Q: The starting design is a 78-residue minibinder against TsaE, a tRNA threonylcarbamoyladenosine biosynthesis protein from Leptospirillum.

The target is: MKCPPDFSTAECGRLLSRRLPPGALVLLEGPTGIGKTEFVRGFLRGLGFAGPVNSPTFVTLQVYEENAWRVFHGDMDRLAGRKEDPEFIETLVHEREISWSFIEWGDTLPLPVRNLFSIVLRVRIAWEGEEFRILTATLEKGEGQEWVGQWGSECRKSLPAD

The binder is: MSLHFIFIQNESLNIFISDLDEEDGHVTVIIYDKNGEEIDKKEARTAEELKEILESYLENLPEEVKKVLEEIKKRLSQ

The predicted pose of the binder on its target:
Amino acid sequence: MKCPPDFSTAECGRLLSRRLPPGALVLLEGPTGIGKTEFVRGFLRGLGFAGPVNSPTFVTLQVYEENAWRVFHGDMDRLAGRKEDPEFIETLVHEREISWSFIEWGDTLPLPVRNLFSIVLRVRIAWEGEEFRILTATLEKGEGQEWVGQWGSECRKSLPAD
Amino acid sequence: MSLHFIFIQNESLNIFISDLDEEDGHVTVIIYDKNGEEIDKKEARTAEELKEILESYLENLPEEVKKVLEEIKKRLSQ
Repeated sequence: MKCPPDFSTAECGRLLSRRLPPGALVLLEGPTGIGKTEFVRGFLRGLGFAGPVNSPTFVTLQVYEENAWRVFHGDMDRLAGRKEDPEFIETLVHEREISWSFIEWGDTLPLPVRNLFSIVLRVRIAWEGEEFRILTATLEKGEGQEWVGQWGSECRKSLPAD
Repeated sequence: MSLHFIFIQNESLNIFISDLDEEDGHVTVIIYDKNGEEIDKKEARTAEELKEILESYLENLPEEVKKVLEEIKKRLSQ
């Protein structure tokens, strides 16, 4: 199914790219097909990335990069054997580049690894019952009261009519 | 760690619930129709007021919303 004309998951991701400080970890929660990869695609479009953006079905960690930035996108079910690998951890928290990390099902990411990030934002997208689609933004770590509220305000103004 | 906002959507309405305004002690609820037009905007100063506002637009509150109400209740109680 194409994205419905309600709130646009991809547009919320694009708008987040304007606000989310570099180095942040975004934990994406929700069932398969709910729009988690669309959220990441939107974020990448907001950074100017025009290439294909796919679900991480065949790789443990997808890396999108341009000269000035890097975005990681992973699924913890695909990363299970690598969660505590020191080289994998160093890849996620690299110090030399502007980066963001999007981890689906990130509750299984060890707390010591999550604690290496200065900002941890949880975005949950869910169907409840047969009638509700819900997006919840929770800042688990870091300071973001001004930018998270502004981001939410922008998302509500960008509700698609199509 | 705290909620910063929630978006609730069904086939008729989109509902935005803001974070608590620390200075004024209220949460803002904004109701949009399916085309994204704002049709209502209310403030709630207690979790009970927030629940009543949401129940005037929704026949049943989703479980995720009930969790948010409990968190907000803790933060709004004096």

How does it sit?

A: All structures and binding effects here are computed predictions, with no laboratory measurement behind them. The binder's first strand pairs with a target strand through backbone hydrogen bonds to Arg133, Leu135 and Ala137. Binder Phe5, Phe7 and Phe16 lie against a target helix that includes Val148, Gly152 and Arg156. Binder Leu58 rests on target Phe132, and binder Glu64 forms a salt bridge with target Arg124.

Q: Take that as the working design, replaced whenever a trial improves on it. How does Asn10→Lys alter the interaction?

A: The predicted interaction is diminished, so Asn10 stays. This binder loop residue touches target Glu131 and Phe132, whereas lysine keeps only Phe132. Despite the opposite charges, no salt bridge with Glu131 appears.

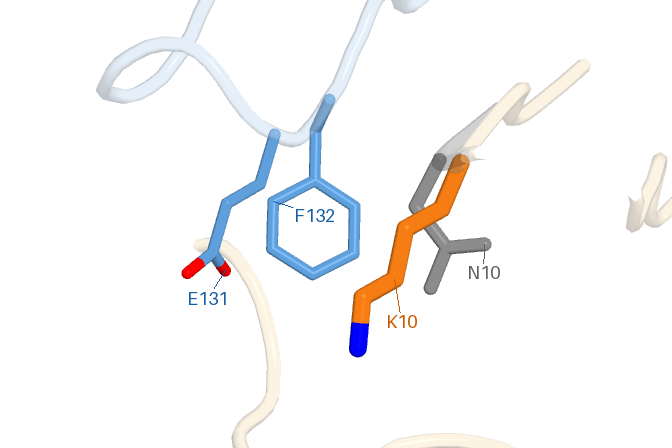
Asn10→Lys beside target Glu131 and Phe132, with the old side chain gray, the new one orange and target residues blue. Only one of the repeated predictions is pictured each time, with dashes for its possible hydrogen bonds; some don't hold up in repeat predictions, and the text doesn't count them.

Q: Does Leu58→Phe help or harm binding?

A: It harms predicted binding and is dropped. Leucine in the binder's first helix meets target Phe132, but with phenylalanine the binder has no reliable placement. The rigid ring may fit poorly, though no contacts confirm that.

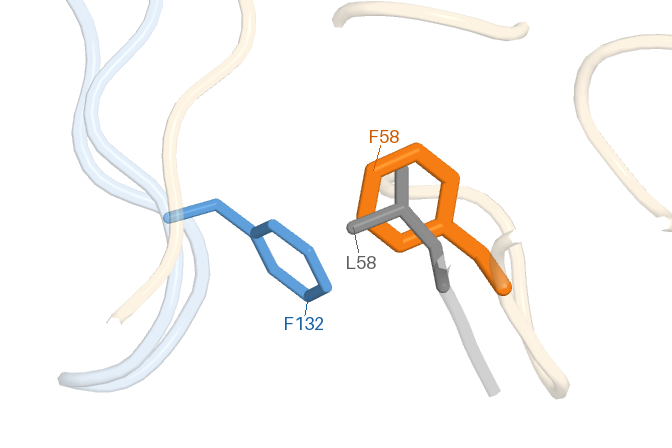
Leu58→Phe beside target Phe132.

Q: Does Gln9→Arg strengthen the binder's hold?

A: No, predicted binding gets weaker, and Gln9 remains. From the first strand, glutamine touches target Asp6 and Phe7 while its backbone bonds to Arg133. The arginine variant's position is uncertain, leaving the loss unexplained.

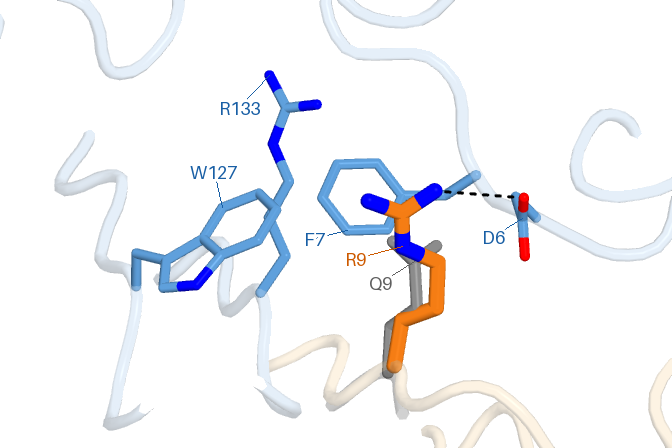
Gln9→Arg among target Asp6, Phe7, Trp127 and Arg133.

Q: What does Phe7→Ile in the binder do to the interaction?

A: The modelled interaction is enhanced, and Ile7 enters the working design. The backbone bond to target Leu135 survives, while side-chain contacts shift from target Phe7, Arg156 and Leu159 to Cys155 and Arg156. Isoleucine is compact, hydrophobic and suited to strands, so it may fit more comfortably against the helix.

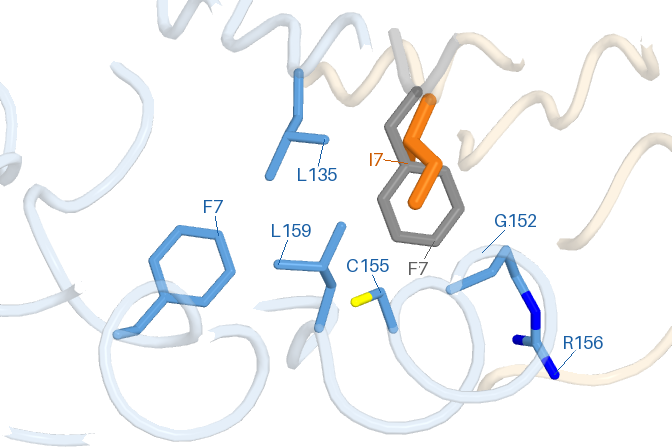
Binder Phe7→Ile among target Phe7, Leu135, Cys155, Arg156 and Leu159.

Q: Tell me plainly whether Leu3→Phe/Ile6→Asp/Ile7→Pro/Glu63→Lys helps or harms.

A: It greatly harms predicted binding and is discarded. Previously, binder Leu3 grazes target Ala137 and Thr138, Ile6 touches target Thr136, and the backbones of Ile7 and Glu63 bond to target Leu135 and Glu128, respectively. Afterward, no dependable arrangement emerges. Proline lacks an amide hydrogen and could disrupt strand pairing, but its effect is not isolated.

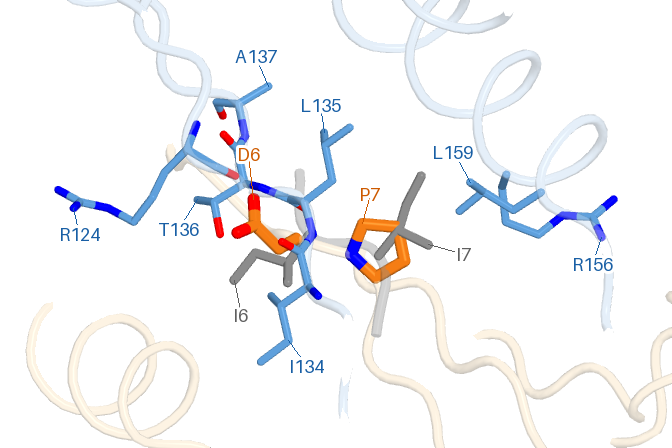
Ile6→Asp/Ile7→Pro overlaid on the earlier pose, near target Leu135, Thr136 and Arg156.

Q: Does Phe16→Leu/Glu64→Asp strengthen binding?

A: No, predicted binding stays roughly where it was, so neither is kept. In the binder's second strand, leucine only brushes target Gly152 and Arg156, where phenylalanine sits closely. In its second helix, aspartate preserves the salt bridge to target Arg124 but loses Ile134. New contacts, binder Ile7 with target Leu135 and binder Asn14 with target Arg156, may compensate.

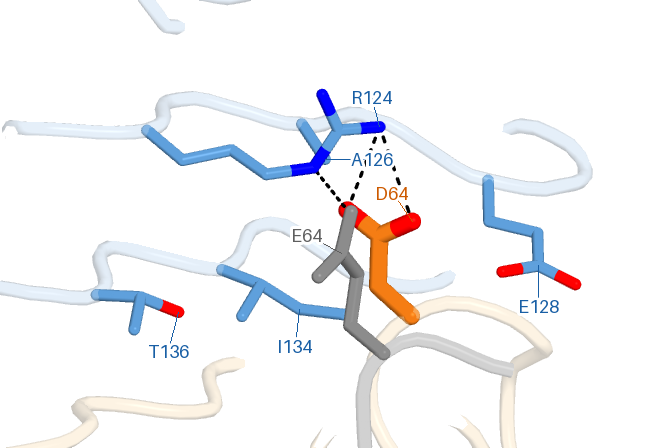
Glu64→Asp near target Arg124, Glu128 and Ile134.

Q: How does Ile7→Ser alter the interaction?

A: The computed interaction is sharply diminished, so Ile7 stays. Isoleucine lies against target Cys155 and Arg156, while the serine variant cannot be placed with confidence. A small polar side chain probably loses hydrophobic packing that this position needs.

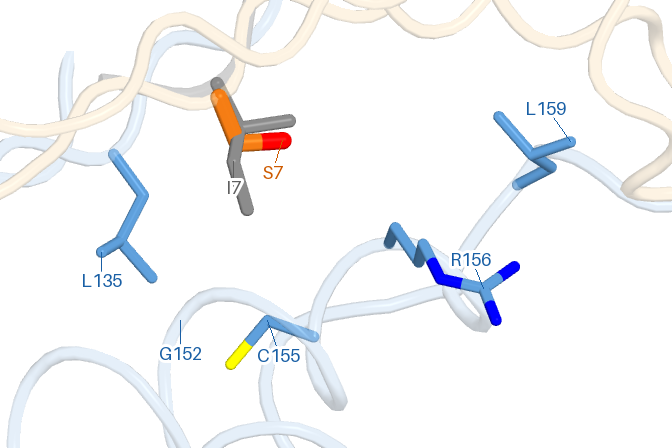
Ile7→Ser near target Leu135, Cys155 and Arg156.

Q: Is Phe5→His/Asn10→His/Phe16→Arg/Leu58→Arg a help or a harm?

A: A large predicted harm, and none is carried forward. Binder Phe5 normally nestles among target Leu135, Ala137, Val148, Trp151 and Gly152. Binder Phe16 covers target Gly152 and Arg156, and Asn10 and Leu58 both meet target Phe132. The variant finds no convincing seat. Polar or charged groups plausibly suit these largely nonpolar contacts badly, though no single mutation can be blamed.

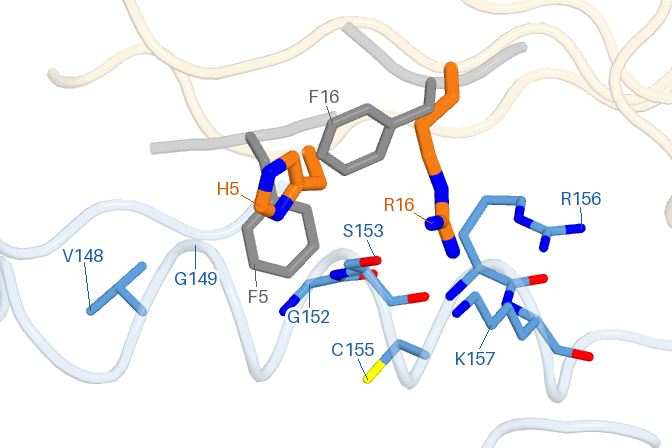
Phe5→His/Phe16→Arg overlaid on the earlier pose, near target Val148, Gly152 and Arg156.

Q: Does Phe16→Asp/Leu58→Tyr tighten the hold?

A: No, binding is expected to weaken, and the pair is dropped. Binder Asp16 gains a salt bridge to target Arg156 but gives up Gly152. Binder Tyr58 still reaches target Phe132, although binder Ile8 loses it. The new charge pair apparently does not make up for the lost packing.

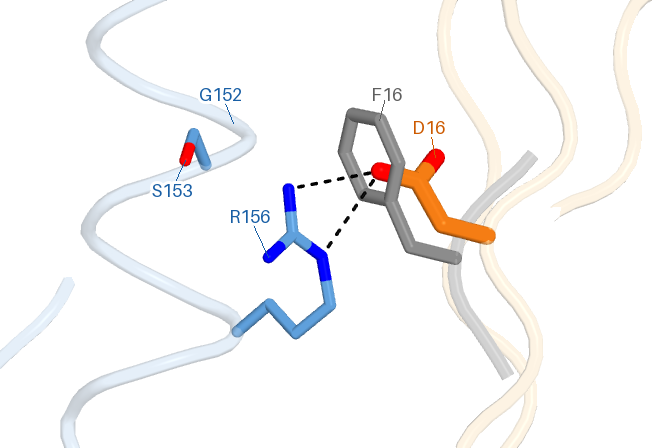
Phe16→Asp beside target Gly152, Ser153 and Arg156.

Q: What effect does Pro62→Trp have?

A: It leaves the predicted interaction essentially unaltered, so Pro62 stays. This binder loop position keeps target Phe132 and trades Ile134 for Glu128, while binder Asn10 gains a hydrogen bond to target Glu131. The added bulk seems to rearrange contacts without net benefit.

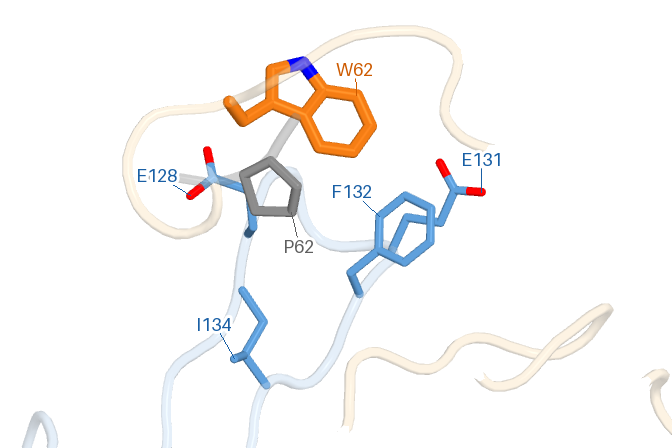
Pro62→Trp near target Glu128, Phe132 and Ile134.

Q: Does His4→Val/Ile8→Phe/Tyr32→Gln/Glu64→His help or harm?

A: It severely harms modelled binding and is set aside. In the working design, His4 skims the target strand, Ile8 touches target Phe132 and Ile134, Tyr32 meets target Arg156, and Glu64 pairs with target Arg124. The variant's placement is unresolved. Removing that negative charge may contribute, as may crowding at binder position 8.

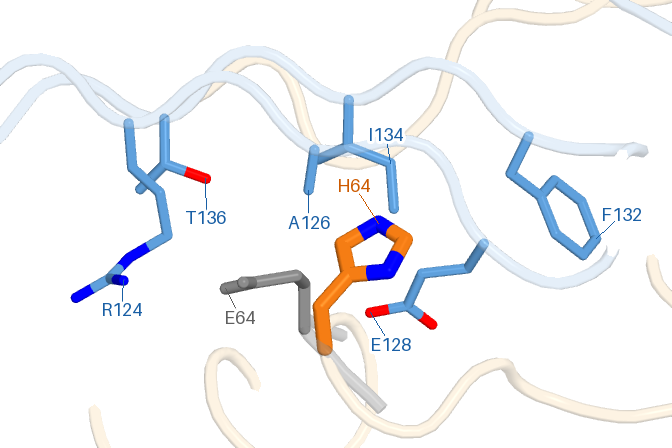
Glu64→His overlaid on the earlier pose, near target Arg124, Glu128 and Ile134.

Q: Does Pro62→Ile strengthen binding?

A: No, computed binding hardly moves, and proline remains. Isoleucine keeps target Phe132 and Ile134 and adds Glu128. Elsewhere, binder Asn10 bonds to target Glu131, but binder Lys67 nears the similarly charged target Arg124, possibly offsetting any gain.

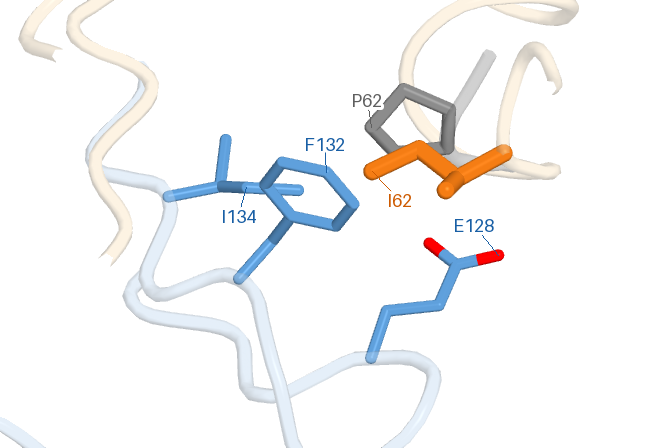
Pro62→Ile beside target Glu128, Phe132 and Ile134.

Q: How does Glu63→Lys alone alter the interaction?

A: The predicted interaction is about the same, so it is not adopted. This residue in the binder's second helix bonds to target Glu128 through its backbone, which may explain why reversing the charge matters little. Lysine also touches Glu128 but forms no salt bridge.

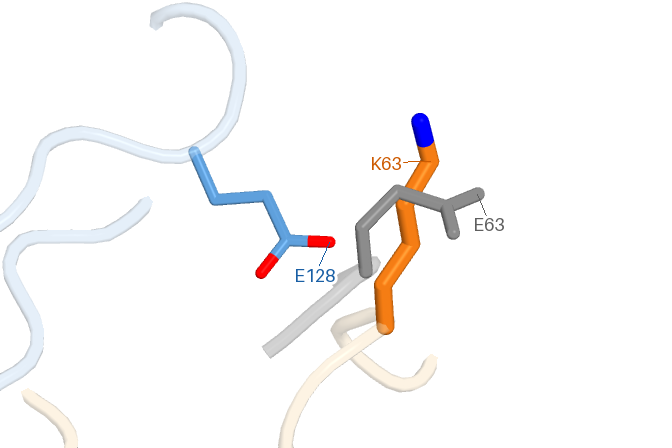
Glu63→Lys beside target Glu128.

Q: Tell me whether Glu11→Ala/Glu64→Trp helps or harms.

A: It harms predicted binding badly, so both glutamates stay. Binder Glu11, in a loop, has no steady partner, whereas Glu64 engages target Arg124, Glu128 and Ile134. The variant has no trustworthy pose. Replacing the salt bridge with a bulky ring is the likelier cause, though the mutations are not separated.

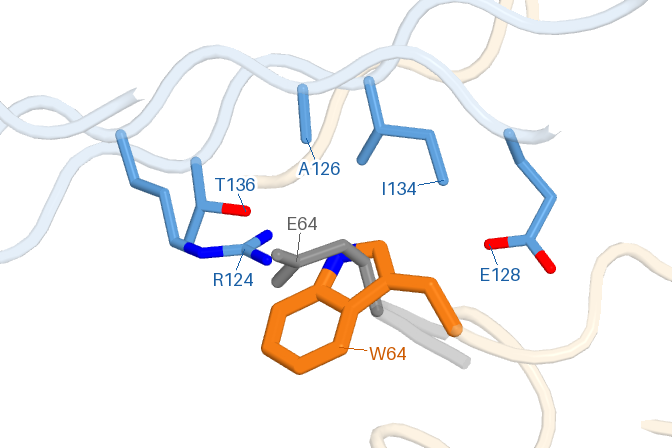
Glu64→Trp near target Arg124, Glu128 and Ile134.

Q: Does Met1→Ser/Asn14→Glu strengthen the hold?

A: Yes, it strengthens predicted binding, and both join the working design. Binder Asn14, in the second strand, has no consistent contact, but glutamate forms a salt bridge with target Arg156. Binder Ser1 settles against target Glu140, which methionine only grazes. The charge pair, added without sacrificing binder Phe16, is a plausible reason, though either mutation may contribute.

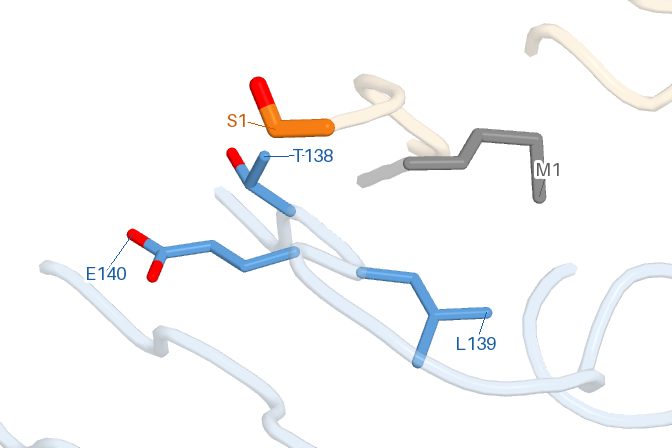
Met1→Ser near target Thr138, Leu139 and Glu140, with the old binder overlaid on the new pose.

Q: What does Ile6→Glu/Ile8→Thr/Gln9→Glu/Glu64→Asp do to the interaction?

A: The modelled interaction is greatly diminished, and nothing is kept. Beforehand, binder Ile6 brushes the target strand, Ile8 and Glu64 touch target Ile134, and Gln9 bonds to the backbone of target Asp6. No clear pose follows. Binder Asp64 is tolerated in an earlier trial, so suspicion leans toward the strand, where Thr8 offers less nonpolar surface and Glu9 could repel target Asp6.

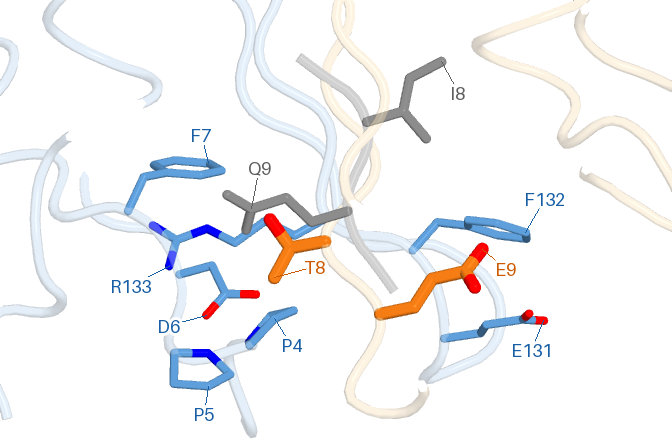
Ile8→Thr/Gln9→Glu overlaid on the earlier pose, near target Asp6, Phe7, Phe132 and Arg133.

Q: On the present working design, does Gln9→Arg help or harm?

A: It helps predicted binding and is kept. Like glutamine, arginine bonds to the backbones of target Asp6 and Arg133, but it adds those of Pro5, Arg156 and Ser158 and touches target Phe7. Its long side chain is well suited to donating hydrogen bonds to carbonyls. The earlier trial of this mutation lacks binder Ser1, Ile7 and Glu14, so context matters. Perhaps the smaller Ile7 leaves room.

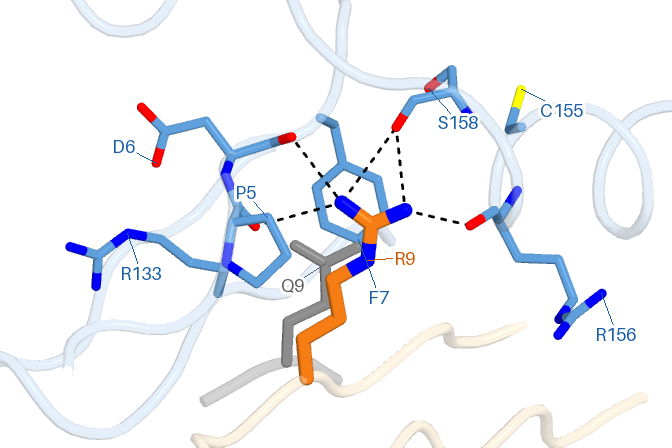
Gln9→Arg among target Pro5, Asp6, Phe7, Arg156 and Ser158.

Q: Does Ser2→Asn/Leu3→Gly/Ile6→Ser/Glu11→Lys strengthen binding?

A: Yes, binding is predicted to strengthen, and all are carried forward. The backbone bond to target Leu139 passes from binder position 2 to Gly3, while Asn2 pairs with target Gln145. Binder His4 exchanges its backbone pairing and its contact with target Leu139 for new hydrogen bonds to Ala137 and Thr138. Binder Ser6 and Lys11 make only glancing contact, and Glu11's bond to target Lys2 is gone. Glycine's flexibility may permit the shift, but credit cannot be assigned.

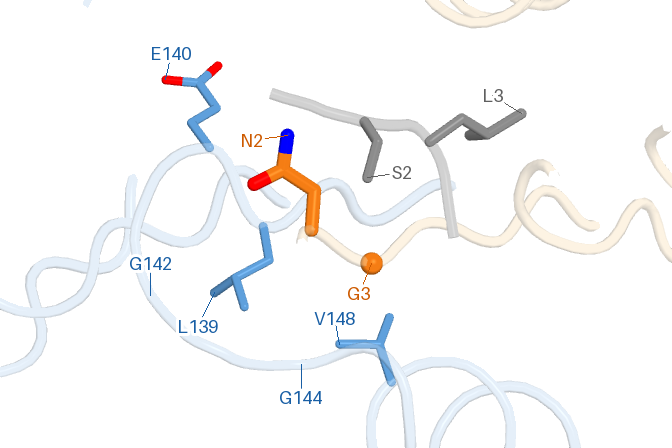
Ser2→Asn/Leu3→Gly near target Leu139, Glu140 and Gly144, with the old binder overlaid on the new pose.

Q: Which design is best overall?

A: The one carrying Met1→Ser/Ser2→Asn/Leu3→Gly/Ile6→Ser/Phe7→Ile/Gln9→Arg/Glu11→Lys/Asn14→Glu. It is predicted to bind far better than the start, with a confidently modelled interface.

Its sequence is: SNGHFSIIRNKSLEIFISDLDEEDGHVTVIIYDKNGEEIDKKEARTAEELKEILESYLENLPEEVKKVLEEIKKRLSQ

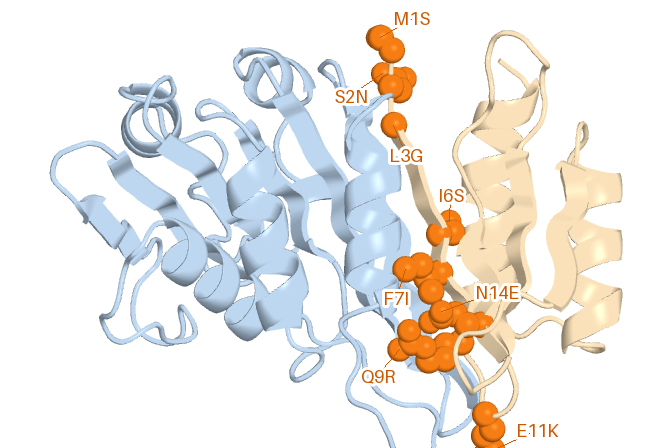
The final complex, with the target pale blue, the binder pale orange and side chains that differ from the start as orange spheres.

Q: What does this target want from a binder?

A: The predictions favor a strand paired along target Arg133 to Leu139, bearing hydrophobic side chains: Phe5 and a compact Ile7 toward the target helix, and Ile8 toward target Phe132 and Ile134. Binder Asn10 and Leu58 are preferred beside that Phe132. Around target Arg156, they favor binder Phe16 for packing and Glu14 for charge pairing. Target Arg124 suits an acidic residue at binder position 64, and binder Arg9 helps near the target's N-terminal loop, though only in the later sequence context.

They argue against serine or proline at binder position 7 and, mostly from combined mutations, against making the hydrophobic contacts polar or losing the acid at 64. Binder positions 62 and 63 tolerate the changes tried, but extra contacts there bring no predicted gain.